# Designing a nanobody against a bacterial anti-sigma factor antagonist

Target, the anti-sigma factor antagonist: MANISEDFRKLINGLVDQGRTRLVIDMGKTEFMDSSGLGALVSRIAATRANHGDVRLAAPSPQILNLLQITHLDKVFKCFDHVDSAVKSFES

Starting nanobody, numbered sequentially along the chain: QVKLEESGGGLVQAGGSLRLSCAASGSTSGIFFTGWFRQAPGKEREFVADIFRPGDNPYYADSVKGRFTIYRDNYKNTVYLQMNSLKPEDTAVYYCNALDVESARFYWGQGTQVTVSS

Modelled complex:
Amino acid sequence: MANISEDFRKLINGLVDQGRTRLVIDMGKTEFMDSSGLGALVSRIAATRANHGDVRLAAPSPQILNLLQITHLDKVFKCFDHVDSAVKSFES
Amino acid sequence: QVKLEESGGGLVQAGGSLRLSCAASGSTSGIFFTGWFRQAPGKEREFVADIFRPGDNPYYADSVKGRFTIYRDNYKNTVYLQMNSLKPEDTAVYYCNALDVESARFYWGQGTQVTVSS
């Protein structure tokens, strides 16, 4: 459980440098996430949306999708099957 | 609708303590995330701490870990940020943020100024 949160933090940091306010998080290496990881996700969405951006999720596993539904976060996150479609979603 | 009211900010000497409060009112049953962010002039809002349901597990930015404590009083619909061992670098406007999962909206308070003098 703790290992997934650490991997998640590395993934978030790996995408922040692309524009500071428009982030794609590749969830393809994420099999499991605890409440600490969800908090980090939500806090990043809050921060980017306050600065006219967003955080979008790519390739979430079925386990991650179920976690979003159970926590009612499926209405908050924009999810994409692939990284390239998530990146393209920021183009108007 | 959800409304957030921050309080507890002020001027304090380095090494001192403050406790911030974020009181939520309105339709609060859907609030599953409450967090504290801060913003110094000319910088982006940065994450400080949050508390997330279920489980009420807190999470902290590395810069405040060990010095700040976030906790919730469900009876009062209030989230607190206890700030100890304050440094001049902690000077910022502190904003409370909540996610209401029913509306899928984030709500922000007006901010409360924290100034830490050396």

All structures and binding outcomes here are predictions from modeled complexes, not measurements.

## The hydrophobic side chains of the CDR loops

The F33A, V101T variant showed improved predicted binding over the starting nanobody. In CDR1, F33 had rested against target V42 and S43, whereas alanine only grazed V42. In CDR3, threonine kept valine's contact with target H72. Elsewhere, binder F32 reached target T71, binder N57 met target S35, and binder Y59 formed a hydrogen bond to target S5. Removing a bulky ring may have let the binder settle differently, though neither substitution can be credited alone. This variant became the current lead.

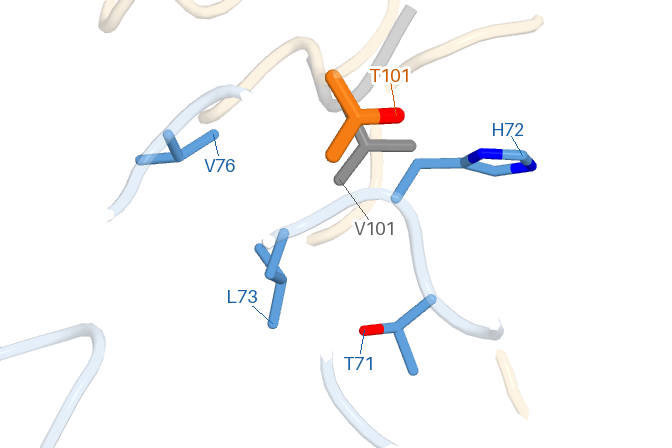
V101T near target T71, H72, L73 and V76, with the old side chain gray, the new one orange and target residues blue. Dashes in these pictures mark polar contacts in a single prediction; only those that persist from model to model count as bonds in the text.

For F52L with L99H, the predicted verdict was much worse binding. F52 in CDR2 had covered target L38 and G39, and L99 in CDR3 had touched target V76. The variant could not be placed reliably on the target. A polar histidine may suit that hydrophobic contact poorly, but the two effects could not be separated.

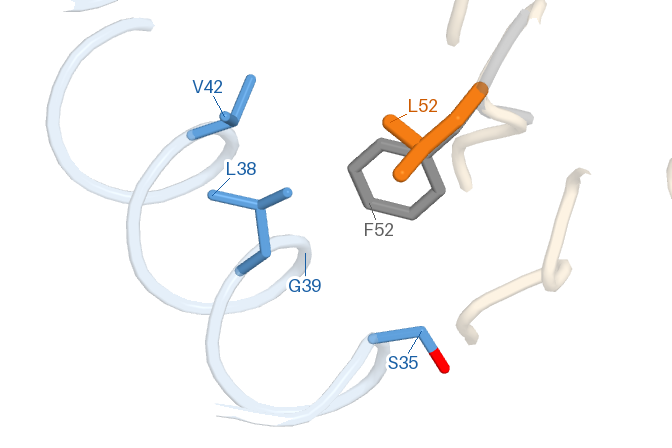
F52L laid onto the earlier design's pose, near target S35, L38, G39 and V42.

The L99F, F106Y variant looked like a large step backward in the model. In the current lead, L99 met target V76, while F106 in CDR3 lay along target I45, A46 and R49. With both side chains enlarged, no dependable binding arrangement emerged, so crowding was only a possible explanation.

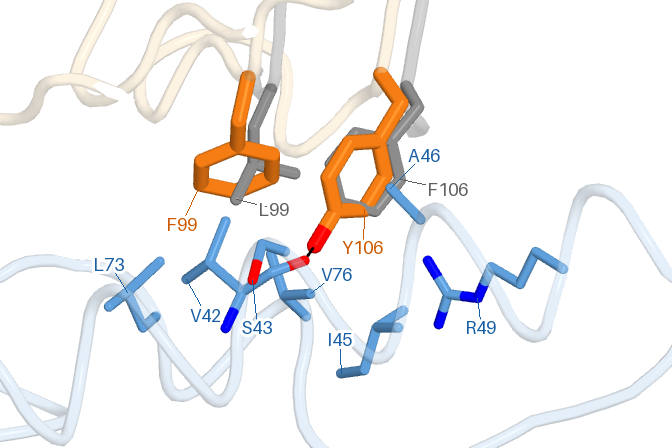
F106Y and L99F near target V42, I45, A46, R49 and V76.

With F32L and L99W, predicted affinity dropped far below that of the current lead. F32 in CDR1 had sat against target L38, T71 and L73. This variant shrank that side chain and put a much larger one where L99 had met target V76. Again the modeled position was uncertain, suggesting that hydrophobicity alone was not enough.

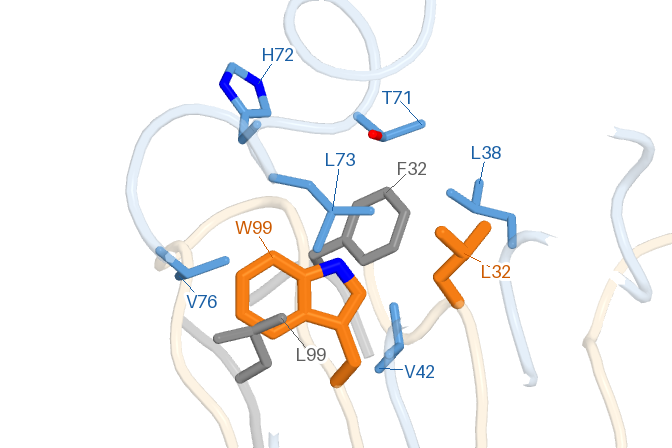
L99W and F32L near target L38, V42, T71, L73 and V76.

## CDR2 and the target helix beginning at S35

Given F52P, N57P and T101V, the next variant was expected to fall short of the current lead. Proline at 52 gave up the contacts with target L38 and G39, and proline at 57 only brushed target S35. Binder Y59 also lost its hold on target S5 and G39. V101 touched target L73 as well as H72, but this apparently did not offset the looser CDR2.

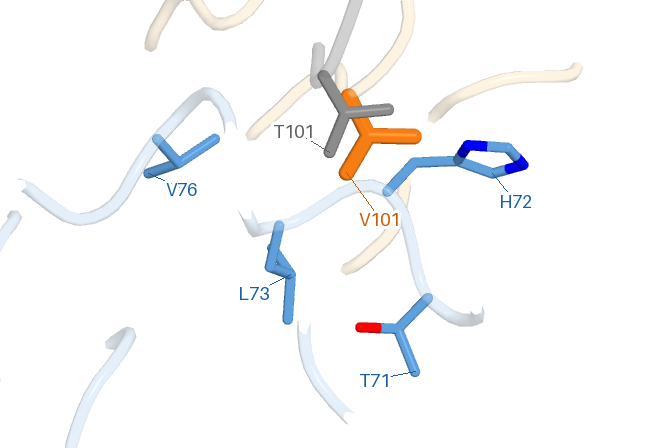
T101V near target T71, H72, L73 and V76.

The predicted outcome of F52R with N57T was essentially no change. Arginine kept the contact with target G39 but not L38, and threonine let go of target S35. Binder Y59 again lost target S5 and G39, while binder D50 gained a hydrogen bond to target S43 and framework F37 and E44 made new contacts. Gains and losses may have balanced, and the current lead stayed.

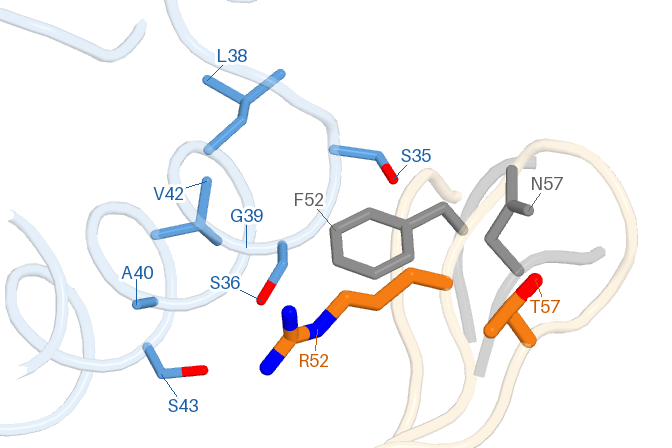
F52R and N57T near target S35, L38, G39 and S43.

The F52I variant showed better predicted binding. Phenylalanine had covered target L38 and G39, whereas isoleucine nestled against S35 and L38. Binder D50 now met target G39, and binder F32 and F37 gained target V42 and S43, respectively. The compact, branched side chain probably preserved the hydrophobic contact while letting its neighbors approach the helix. This variant became the current lead.

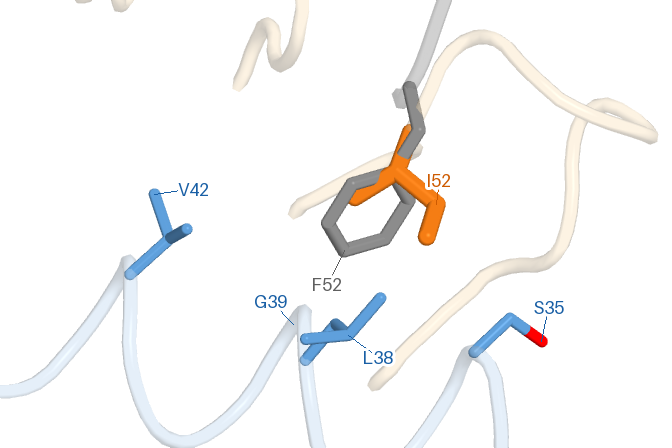
F52I near target S35, L38, G39 and V42.

## The surface around target G39 and V42

For L99F alone, the predicted verdict was sharply worse binding. Leucine had fitted against target V42 and V76, and phenylalanine added L73. However, the binder moved on the target, separating binder F32 from target T71 and L73, and binder D50 from target G39. The ring was probably too large for the site. A residue can gain contacts while disrupting the interface around it.

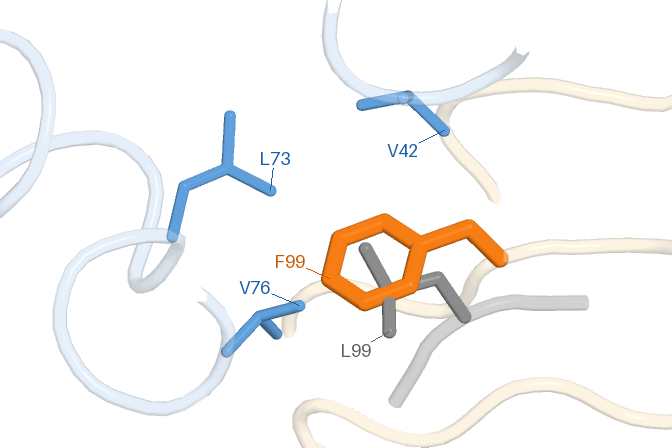
L99F near target V42, L73 and V76.

The D50E, L99I variant looked like a step backward in the model. The longer glutamate still touched target G39, but isoleucine kept only V42 of leucine's partners. Binder F106 traded target V42 for V76, and the salt bridge from binder K65 to target D7 disappeared. Isoleucine branches closer to the backbone than leucine and may have fitted less well, although D50E could share the blame.

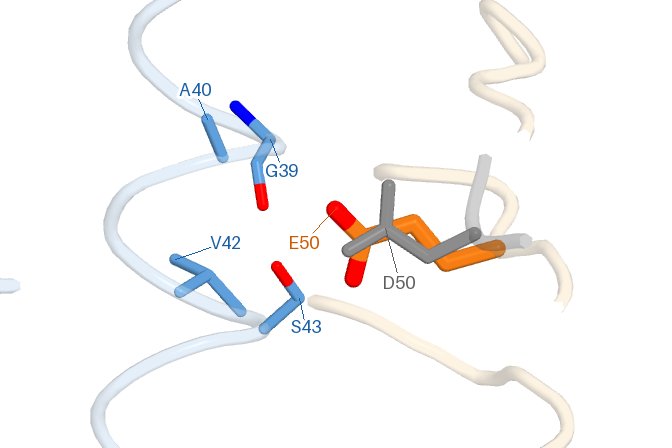
D50E near target G39, A40, V42 and S43.

With I52Y, predicted affinity diminished. Tyrosine formed a hydrogen bond to the backbone of target S35 and touched G39, but gave up isoleucine's contact with L38. Binder D50 and N57 lost their contacts with the helix, and binder K65 lost its salt bridge. The new bond apparently did not repay the cost of accommodating a ring.

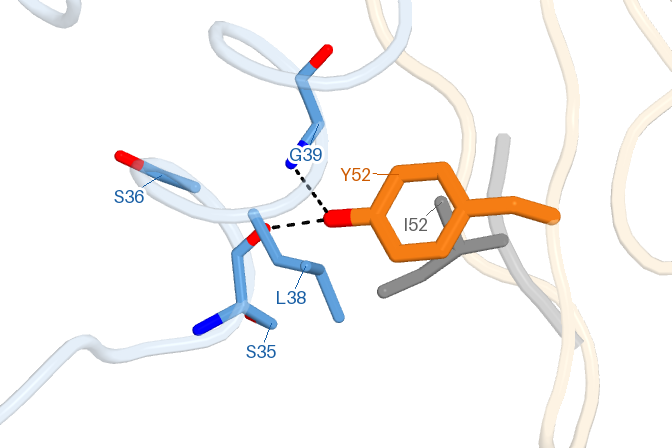
I52Y near target S35, S36, L38 and G39.

Given F106Y alone, the variant was expected to bind less well than the current lead. Tyrosine kept phenylalanine's contacts with target V42, I45, A46 and R49 and added a hydrogen bond to the V42 backbone. The contacts therefore did not explain the loss. One possibility is that removing water from the hydroxyl cost more than the bond returned.

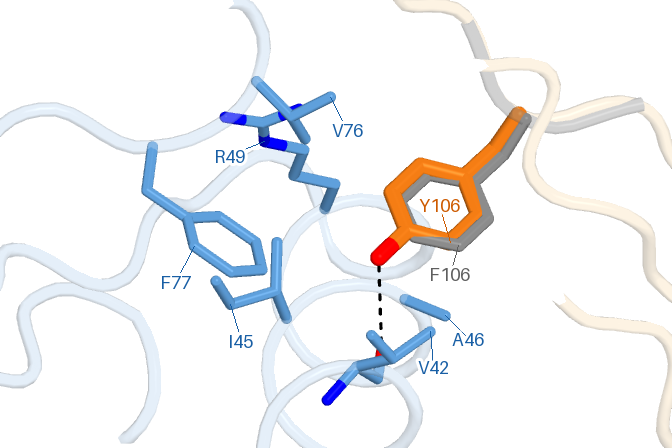
F106Y near target V42, I45, A46, R49 and V76.

## The loop beside target S35

The predicted outcome of T34M with D56G was an improvement. Position 34 in CDR1 made no lasting target contact before or after. D56 in CDR2 had made none either, and glycine only skimmed target S35. Next door, binder N57 exchanged a simple contact with target S35 for a backbone hydrogen bond, while framework W108 lost target A50. Glycine's flexibility may have helped the loop turn, though T34M could also have contributed. The variant became the current lead.

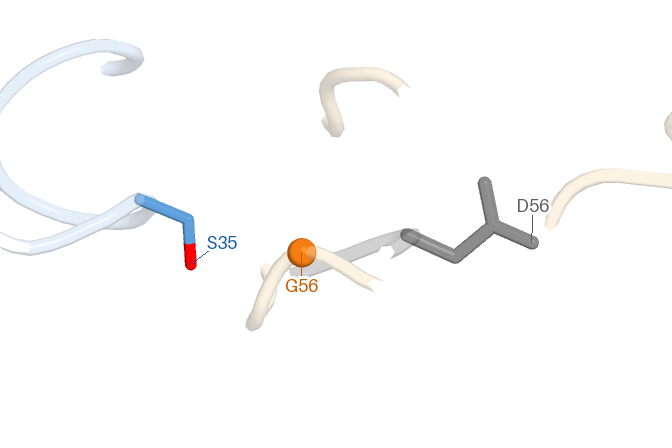
D56G near target S35, with the old binder laid onto the new pose.

The N57P, R105E variant showed greatly reduced predicted binding. Proline lost the backbone hydrogen bond and was left only brushing target S35. Position 105 in CDR3 stayed clear of the target despite the charge reversal. Binder F32 lost target V42, binder D50 lost target G39, and the salt bridge between binder E44 and target R20 broke. Either substitution could have caused this wider disturbance.

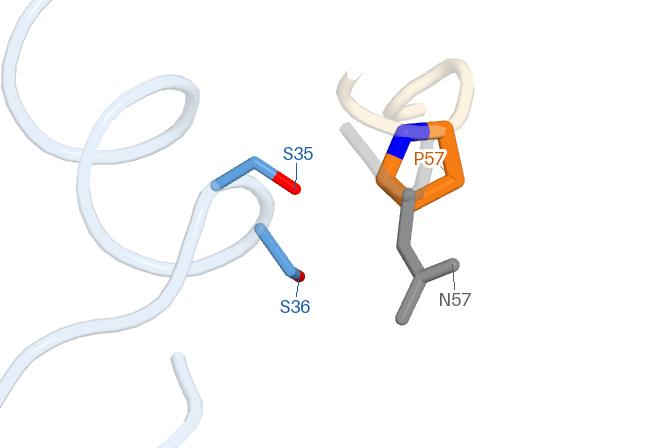
N57P near target S35 and S36.

For R53M, P54S and N57P together, the predicted verdict was improved binding. Positions 53 and 54 had no stable target contact before or after, and this time P57 retained the backbone hydrogen bond to target S35. The contacts offered no clear reason for the gain, though relocating a proline within CDR2 may have favored the bound shape. The effect of N57P evidently depended on its company. All three substitutions were carried into the current lead.

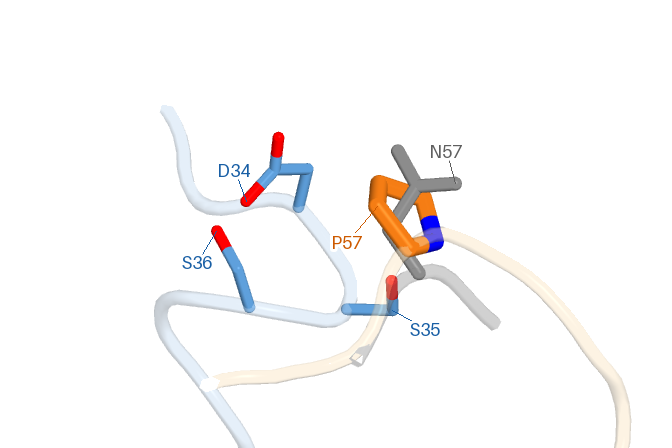
N57P near target D34, S35 and S36.

## CDR1, CDR3 and the CDR2 turn

The A104H, F106W variant looked like a major setback in the model. Histidine touched target K75, as alanine had. Tryptophan kept target V42 and A46 but lost I45. Farther away, the binder lost its hydrogen bonds to target S35 and S5 and its salt bridge to target R20. The added bulk in CDR3 may have pushed the whole interface out of alignment.

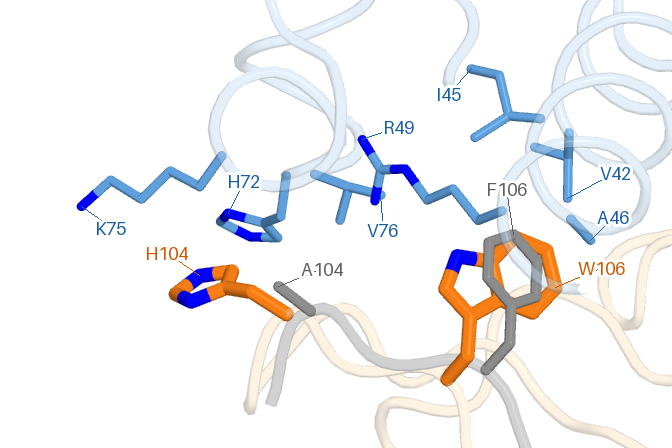
F106W and A104H near target V42, I45, A46 and K75.

With F32Y and T101I, predicted affinity fell steeply. Tyrosine retained target V42 and L73 but lost T71, while isoleucine touched target H72 just as threonine had. Binder I52 came away from target L38, and both the hydrogen bond to target S35 and the salt bridge to target R20 vanished. Either enlarged side chain may have been hard to accommodate.

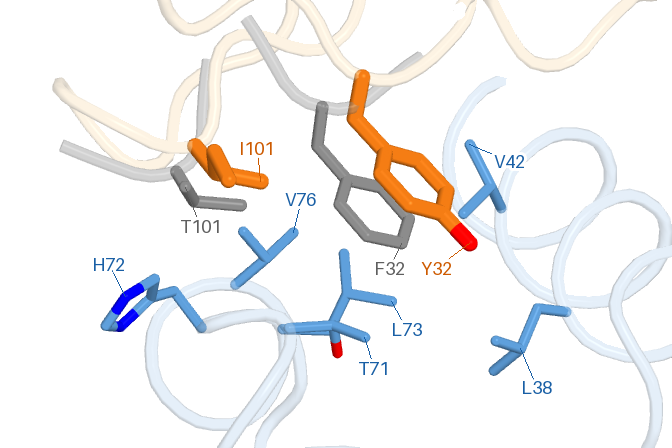
F32Y and T101I near target V42, T71, H72 and L73.

Given G56L, the variant was expected to fall far short of the current lead. Leucine made fuller contact with target S35 than glycine had, but binder I52 lost its contact with that serine and binder P57 lost its backbone hydrogen bond. This single substitution suggested that leucine crowded the turn or denied it a shape available to glycine.

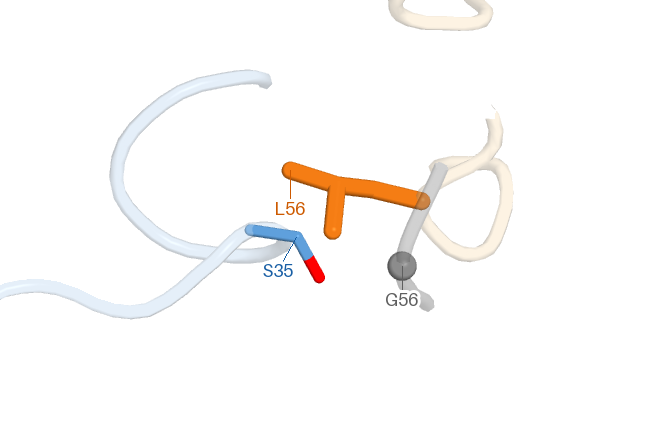
G56L near target S35.

The predicted outcome of F32N, G56F and P57L was a loss. Asparagine replaced the ring's contacts with target V42, T71 and L73 with a hydrogen bond to the T71 backbone. F56 only grazed target S35, while L57 kept the backbone bond to it and reached target D34. Binder I52 lost target S35, and binder Y59 lost close contact with target S5 and F8. Giving up the hydrophobic surface of F32 was a plausible cost, but it was not isolated.

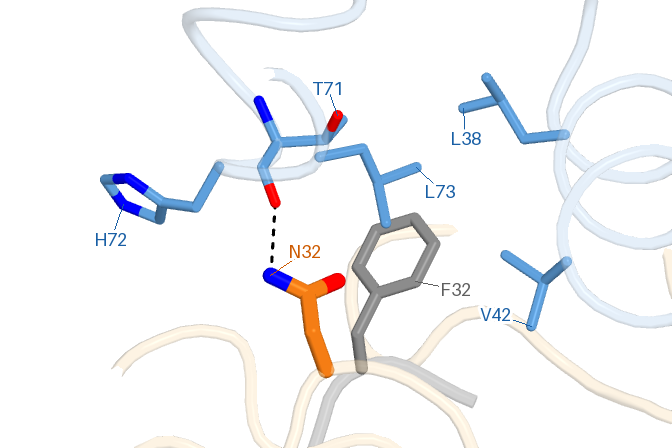
F32N near target L38, V42, T71 and L73.

The P57H, L99Y variant showed much weaker predicted binding. Histidine lost hold of target S35. Tyrosine kept target V42 and V76, added L73, and formed hydrogen bonds to the backbone of T71 and H72. Yet the binder changed position, and its F32 lost target T71 and L73. The resemblance to L99F suggested that a ring at 99 displaced F32.

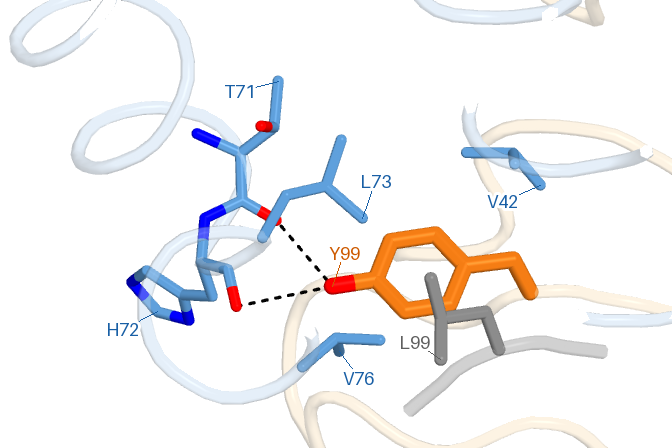
L99Y near target V42, T71, H72, L73 and V76.

## The whole interface

The best design overall carried F33A, T34M, F52I, R53M, P54S, D56G, N57P and V101T. Its interface was modeled with confidence, and it was predicted to bind far better than the starting nanobody.

Final nanobody: QVKLEESGGGLVQAGGSLRLSCAASGSTSGIFAMGWFRQAPGKEREFVADIIMSGGPPYYADSVKGRFTIYRDNYKNTVYLQMNSLKPEDTAVYYCNALDTESARFYWGQGTQVTVSS

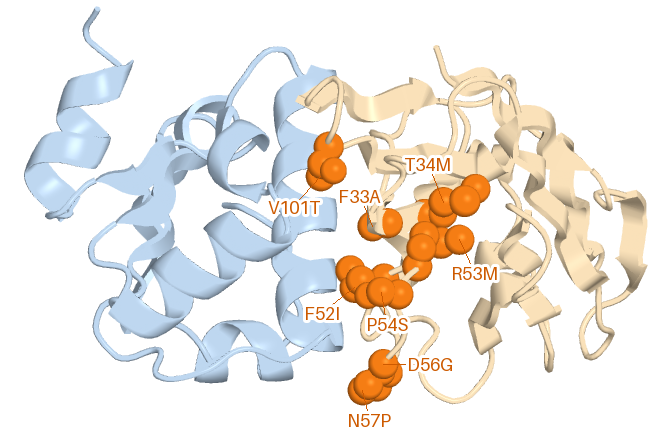
The final complex, with the target pale blue, the binder pale orange and side chains that differ from the start as orange spheres.

The predictions favor a closely fitted hydrophobic core around target V42. Binder F32 covers target V42, T71 and L73, binder L99 meets V42 and V76, and binder F106 lies along V42, I45 and A46. Leucine at 99 and phenylalanine at 106 have the most direct support, since single substitutions at each did worse. Phenylalanine at 32 and the small T101 and A104, beside target H72 and K75, are supported only by combined substitutions.

In CDR2, the predictions favor a compact hydrophobic isoleucine at 52 against target S35 and L38, glycine at 56, and a loop shape that lets the backbone at 57 bond to S35. Around these, binder Y59 spans target S5, F8, S36, G39 and A40, framework F37 rests on target S43, A46 and A47, and binder E44 and K65 form salt bridges with target R20 and D7. These supporting residues were never varied.

The models argue against rings at 99, tyrosine at 52 or 106, and bulk at 56. An extra contact or hydrogen bond is a poor bargain on this target when it dislodges the neighboring residues.